A phenylalanine sits on one strand of the target, a cupin from Planctomycetota, in a hydrophobic patch bordered by lysines and polar loops. What should an antibody Fv offer such a surface? Every structure and every verdict on binding here is computed, not measured.

Target sequence: MLSRTIYQDDQVKAVIFGFGQGQELSEHTASKPAMLFFVKGEASVGLGDDKKDAQAGSWVHMPAGLKHSIKAKTPVVMLLTLLK

Starting antibody: VH: DVQLQESGPSLVKPSQTLSLTCSVTGDSISNGMWSWIRKFPGNRLEYMGYVNLKGEADYNPSLKSRISITRDTSKNQYYLDLNSVTTEDTATYYCANFDLDYWGQGTLVTVSA VL: DIVLTQSPATLSVTPGNSVSLSCRASQSVAFYLHWYQQKSHESPRLLIKFGDERASGIPSRFSGSGSGTDFTLSINSVETEDFGMYFCQQSSGSVFTFGGGTKLEIK

This is the structural model for those sequences.
Amino acid sequence: MLSRTIYQDDQVKAVIFGFGQGQELSEHTASKPAMLFFVKGEASVGLGDDKKDAQAGSWVHMPAGLKHSIKAKTPVVMLLTLLK
Amino acid sequence: DVQLQESGPSLVKPSQTLSLTCSVTGDSISNGMWSWIRKFPGNRLEYMGYVNLKGEADYNPSLKSRISITRDTSKNQYYLDLNSVTTEDTATYYCANFDLDYWGQGTLVTVSA
Amino acid sequence: DIVLTQSPATLSVTPGNSVSLSCRASQSVAFYLHWYQQKSHESPRLLIKFGDERASGIPSRFSGSGSGTDFTLSINSVETEDFGMYFCQQSSGSVFTFGGGTKLEIK
Repeated sequence: MLSRTIYQDDQVKAVIFGFGQGQELSEHTASKPAMLFFVKGEASVGLGDDKKDAQAGSWVHMPAGLKHSIKAKTPVVMLLTLLK
Repeated sequence: DVQLQESGPSLVKPSQTLSLTCSVTGDSISNGMWSWIRKFPGNRLEYMGYVNLKGEADYNPSLKSRISITRDTSKNQYYLDLNSVTTEDTATYYCANFDLDYWGQGTLVTVSA
Repeated sequence: DIVLTQSPATLSVTPGNSVSLSCRASQSVAFYLHWYQQKSHESPRLLIKFGDERASGIPSRFSGSGSGTDFTLSINSVETEDFGMYFCQQSSGSVFTFGGGTKLEIK
């Protein structure tokens, strides 16, 4: 799993993630809201107690404090936008 | 600015419950998530757990059977209870926000017969 | 748990010289790696968040770099107030963990 910050300022941080098949971002929580945008591939997304399928074009909002996780089913390219 | 202050006993006997209070000023505790961390002799830091925006706690699995973190929004305080302590629980205890950018001053708790 | 290994354990430096402190994670933490300073009898102070972002009020002589598993804290032109302990901490996993620390001391 690779990540690269592509933009940041005092208000936002944008990070592109690359996942190989089966790679994951383990369940964690953030104090600020965030959004995921799936550029390529398919993933399972944990949102609290729910699990959702995501694919290219999927957009996900994560409120502050929500536990979340991502597991790639295929190779995945995903944009994370973290609010500050 | 948010400020945090730990309070509680400095000496606890083995097998007893260690109970600490964190008093928060500068913001309502209902607007954040709040942590307990401890530092052992020898400079080892351990994250103990936190209370979330809904008042629900999440704990380090190593402590899960012994730890309780709760809050009282009317007093703007949150609490640590650690049951069945041993001398291995001797540490400086810190309260902090979830992002760990605001810390209390720390309180040394010694567990000794 | 994600293990953070800091090296060296102790670093002796003459004020005015520059140093680099290492933190290595047992698995990728992406950019979720943070640096703290702790002086004797004080609480930890956040220096760098998310690998490379200086916290508010932190002098520009402090900088962070790295992502994934290998991270570096750099201090250019060390000042006498910089001596003390430095810890890395990760927030990628479900349990936050800290490195064992690097002691920065006067040579």

Numbering is sequential along each chain. Antibody residues are marked heavy or light, and all others belong to the target. Initially, the light chain covers the patch around F17, while the heavy chain meets the loops bearing T29 and G65.

## Design 1

What does light F31P+Y32F+S94G do to the starting antibody?

Result: A predicted loss. Proline at light 31 keeps V15 and F17 but gives up K13 and L80, and light 32 shifts from L25 to F17. Thinner coverage of the patch may contribute, though heavy Y50 also loses its hydrogen bond to T29.

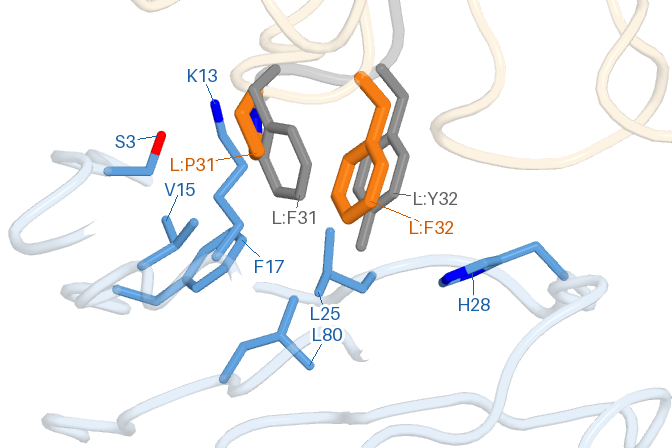
Light F31P+Y32F near V15, F17 and L25, with old side chains gray, new ones orange and target residues blue. In every panel, a dashed line is a polar contact in that particular model; the text follows the consensus of the predictions, so the two can differ.

## Design 2

How about heavy D99E with light F31I+Y32F?

Result: The modelled interface deteriorates. Heavy E99 still bonds to S31, but light I31 misses F17 and L80, and light S94 loses its backbone hydrogen bond with E27. Isoleucine may be too compact to replace the ring.

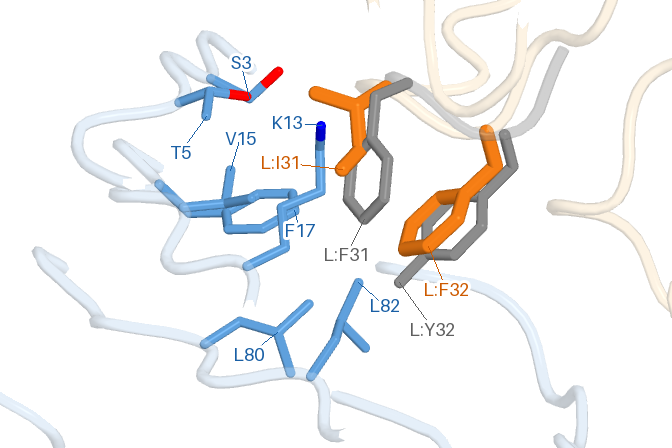
Light F31I+Y32F beside K13, V15, F17 and L80.

## Design 3

What happens with heavy L53Y and light S92A?

Result: The pair is expected to help, and becomes the current lead. Where leucine met only A64, heavy Y53 also lies against G65 and hydrogen-bonds to the S31 backbone. Light 92 just grazes the target either way, so tyrosine is the likelier contributor, though neither is tested alone.

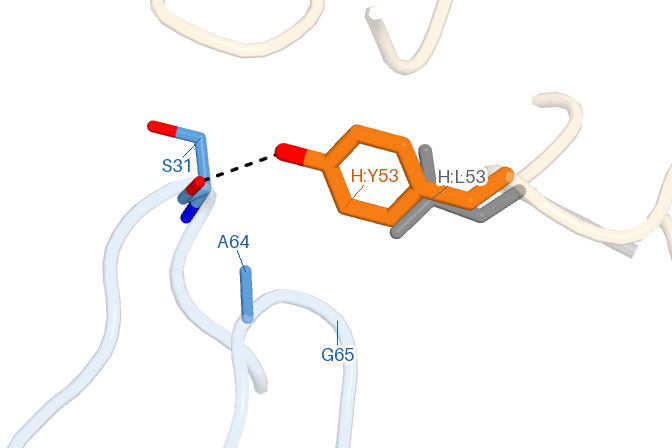
Heavy L53Y with S31, A64 and G65.

## Design 4

Where does heavy Y53V with light F31E+A92I take us?

Result: To a large predicted loss. Heavy V53 has no lasting contact, and light E31 leaves the patch for R4 and T5, plausibly because a charge is costly to bury. Light I92 reaches L25, but light Y32 lets go of it.

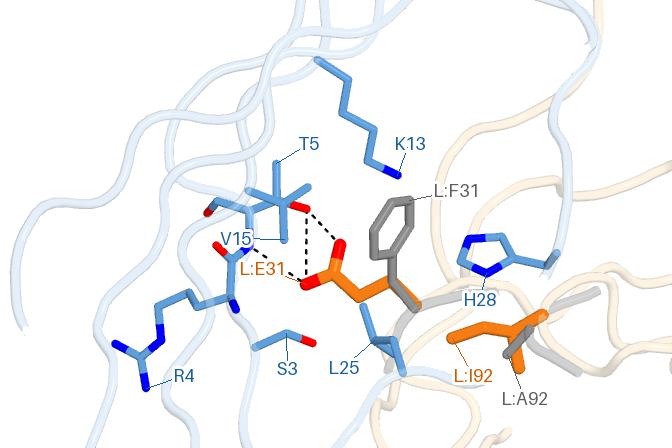
Light F31E+A92I among R4, T5, V15 and L25.

## Design 5

What should we expect of heavy Y53S+F98G with light F96P?

Result: The modelled interface deteriorates sharply. No reliable arrangement emerges, so new contacts cannot be read. Removing the heavy-chain rings that rested on A64, G65, T29 and A30 may matter, as may altered loop shapes from glycine and proline.

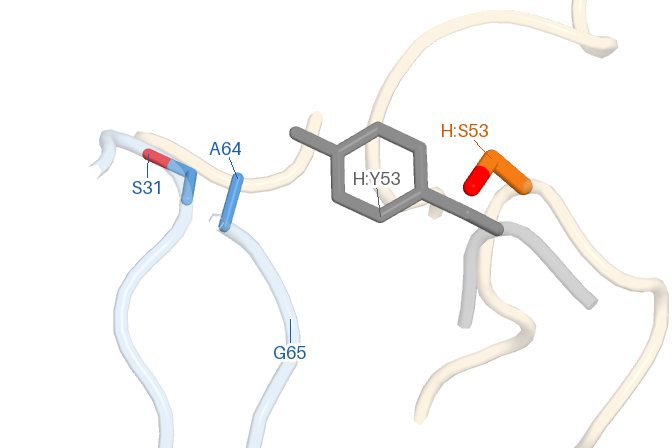
Heavy Y53S near S31, A64 and G65.

## Design 6

How does heavy Y50H with light F31L+S94Q fare?

Result: It is expected to hurt badly. The original residues engage T29, the hydrophobic patch and the E27 backbone, respectively. With all replaced, the antibody's placement is too uncertain to single out a cause.

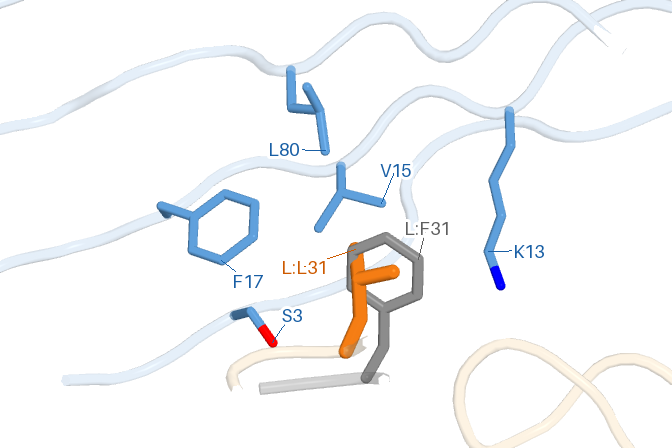
Light F31L beside K13, V15, F17 and L80.

## Design 7

What about light S94L alone?

Result: A predicted gain, carried into the current lead. Serine offered a backbone hydrogen bond with E27, whereas leucine nestles against E27, H28 and K67. The added nonpolar surface probably helps, since even charged residues have carbon stretches to lean on.

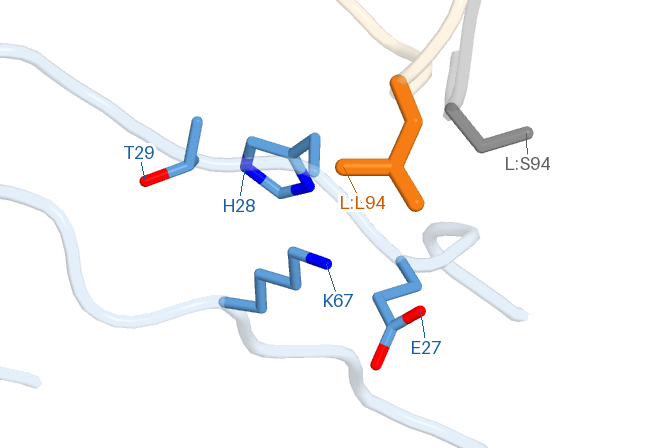
Light S94L among E27, H28, T29 and K67.

## Design 8

Which way does heavy D58T with light G51E+G93S go?

Result: The modelled interface improves, and all three substitutions stay. Heavy 58 trades its salt bridge with K67 for a hydrogen bond and close packing, while light S28 gains a bond to the M1 backbone. Light 51 and 93 make little or no contact, but indirect effects remain possible.

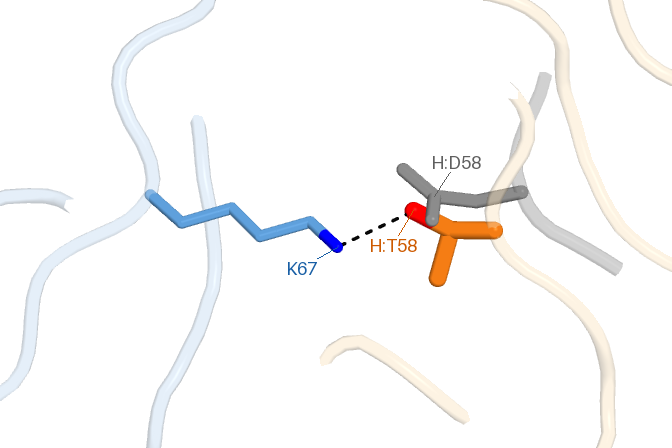
Heavy D58T next to K67.

## Design 9

What follows from heavy D99R?

Result: A steep predicted loss. Aspartate hydrogen-bonds to S31, and with arginine the complex cannot be modelled with confidence. A long, positive side chain probably suits this spot poorly, perhaps because K32 is nearby.

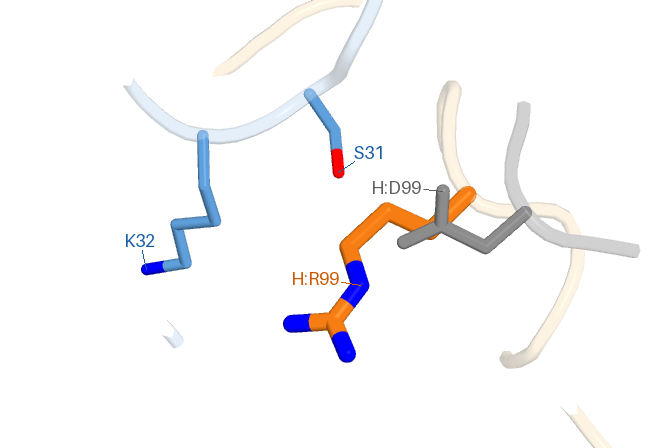
Heavy D99R with S31 and K32.

## Design 10

And light E53W?

Result: This is expected to hurt greatly. Glutamate rests on Q8 and forms salt bridges with K13 and K84, which tryptophan cannot do. The new placement is unreliable, but lost charge pairing and added bulk are reasonable suspects.

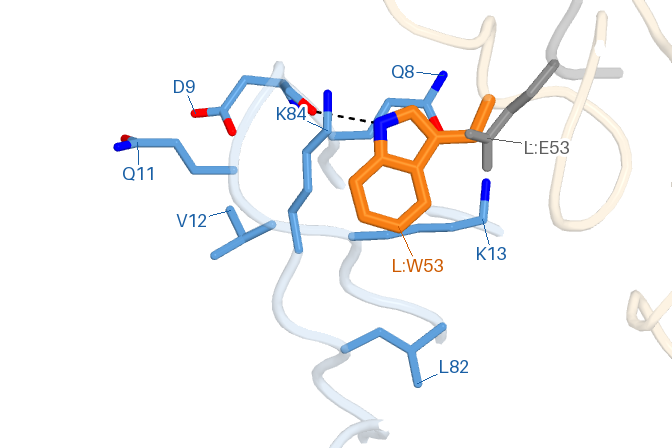
Light E53W near Q8, K13 and K84.

## Design 11

Does heavy S28L+N52Y help or hurt?

Result: It is expected to hurt. Heavy Y52 gains G65, but its neighbour, heavy Y53, loses S31, A64 and G65, apparently a poor exchange. Heavy 28 stays out of the interface.

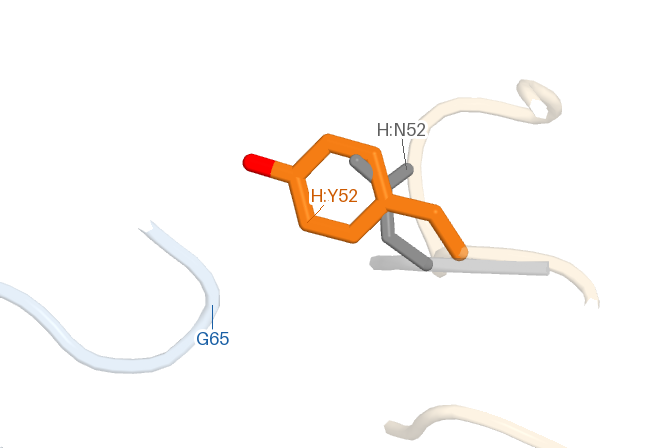
Heavy N52Y beside G65.

## Design 12

What comes of heavy F98H with light S93L?

Result: A large predicted loss. Heavy 98 swaps packing against T29 and A30 for a hydrogen bond to T29, and light L93 meets S26. These additions seem not to offset heavy Y53 slipping from S31 and A64, and heavy T58 loosening against K67.

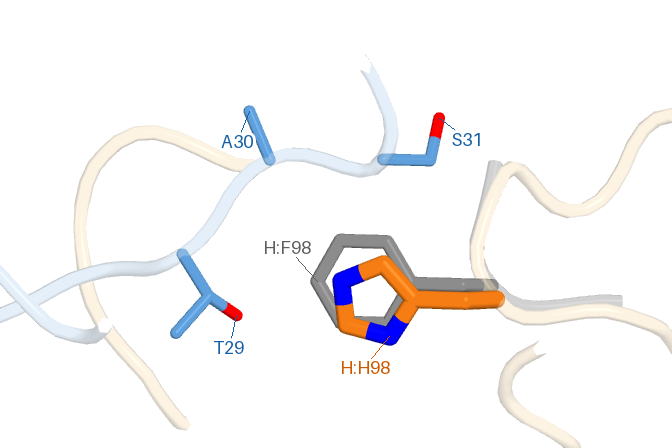
Heavy F98H with T29, A30 and S31.

## Design 13

How does heavy S28L+N31R+N52Y compare with the current lead?

Result: The modelled interface deteriorates severely. None of the new side chains holds a contact, and heavy Y53 again loses its partners. Only heavy N31R separates this from design 11, so the arginine appears to deepen the loss, perhaps indirectly.

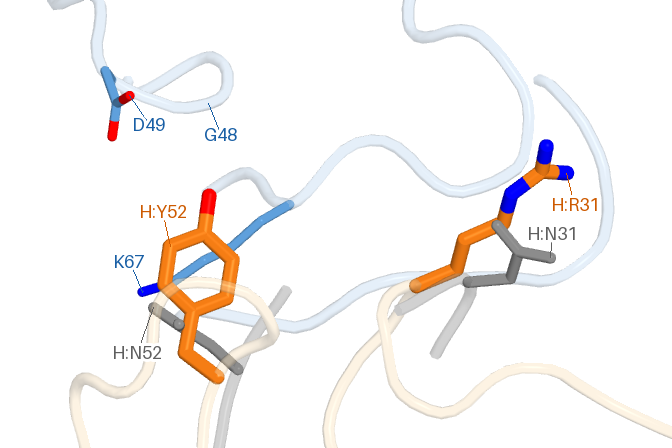
Heavy N31R+N52Y with G48, D49 and K67, the old antibody laid onto the new pose.

## Design 14

What does an added hydroxyl do, in light F31Y?

Result: It brings a predicted loss. Tyrosine keeps K13, V15 and F17 and adds a backbone hydrogen bond with S3, yet loses L80. The patch seems to prefer a wholly nonpolar ring.

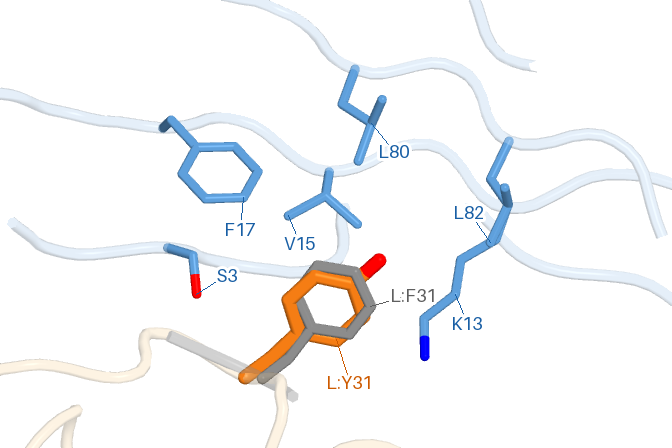
Light F31Y among S3, K13, V15, F17 and L80.

## Design 15

What if we make light S93Y+L94Y?

Result: The pair is expected to hurt considerably. Light Y94 only brushes E27, giving up the backbone bond and the packing against H28 and K67 that leucine has in the current lead. Light Y93 takes over L25 from light Y32. The rings may crowd this loop.

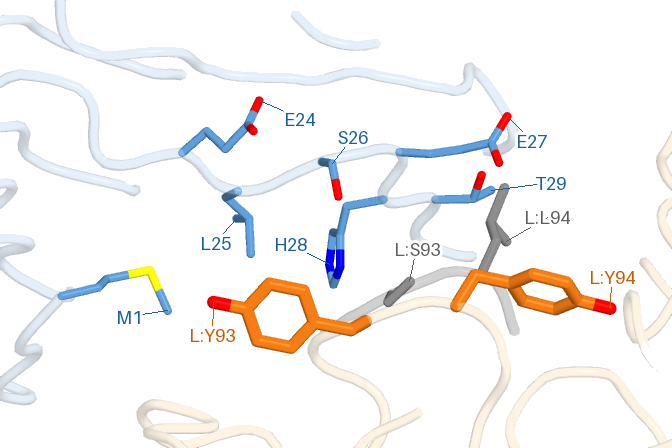
Light S93Y+L94Y near L25, E27 and H28.

## Design 16

What do you expect from heavy N52Y+F98Y with light F96L?

Result: A predicted gain, and the substitutions are kept. Heavy Y52 hydrogen-bonds to the A64 backbone and lies against G65 as heavy Y53 disengages. Heavy Y98 retains T29 but not A30, and light 96 still has no stable contact. Since heavy N52Y also appears in two losing designs, its value probably depends on its companions.

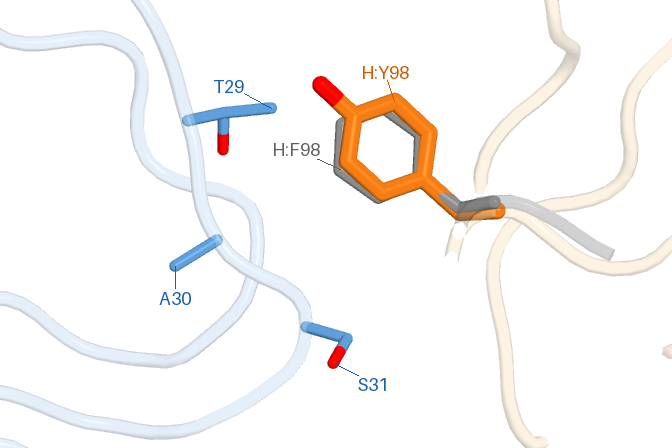
Heavy F98Y beside T29, A30 and S31.

## What this target wants

Design 16 is the best overall, with a large predicted gain over the start. It carries heavy N52Y+L53Y+D58T+F98Y and light G51E+S92A+G93S+S94L+F96L.

Final antibody: VH: DVQLQESGPSLVKPSQTLSLTCSVTGDSISNGMWSWIRKFPGNRLEYMGYVYYKGEATYNPSLKSRISITRDTSKNQYYLDLNSVTTEDTATYYCANYDLDYWGQGTLVTVSA VL: DIVLTQSPATLSVTPGNSVSLSCRASQSVAFYLHWYQQKSHESPRLLIKFEDERASGIPSRFSGSGSGTDFTLSINSVETEDFGMYFCQQSASLVLTFGGGTKLEIK

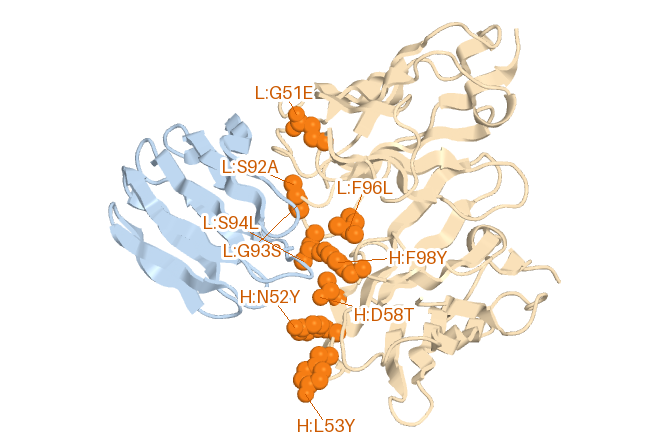
The whole final complex, with the target pale blue, the antibody pale orange and side chains that differ from the start as orange spheres.

On the light chain, the predictions favor phenylalanine at 31 over V15, F17 and L80, glutamate at 53 between K13 and K84, and leucine at 94 against H28 and K67. Single substitutions support each choice. Light Y32 and light F50 extend the aromatic cover to L25 and L82.

On the heavy chain, they favor aspartate at 99 for S31. Less certainly, because the substitutions come in groups, they favor phenylalanine or tyrosine at 98 against T29, threonine at 58 against K67, and a tyrosine at 52 or 53 that covers G65 and bonds to the target backbone.

The predictions discourage shrinking light 31 or making it polar, putting arginine at heavy 99 or tryptophan at light 53, and placing tyrosines at both light 93 and 94. Weigh any new hydrogen bond against the packing it displaces.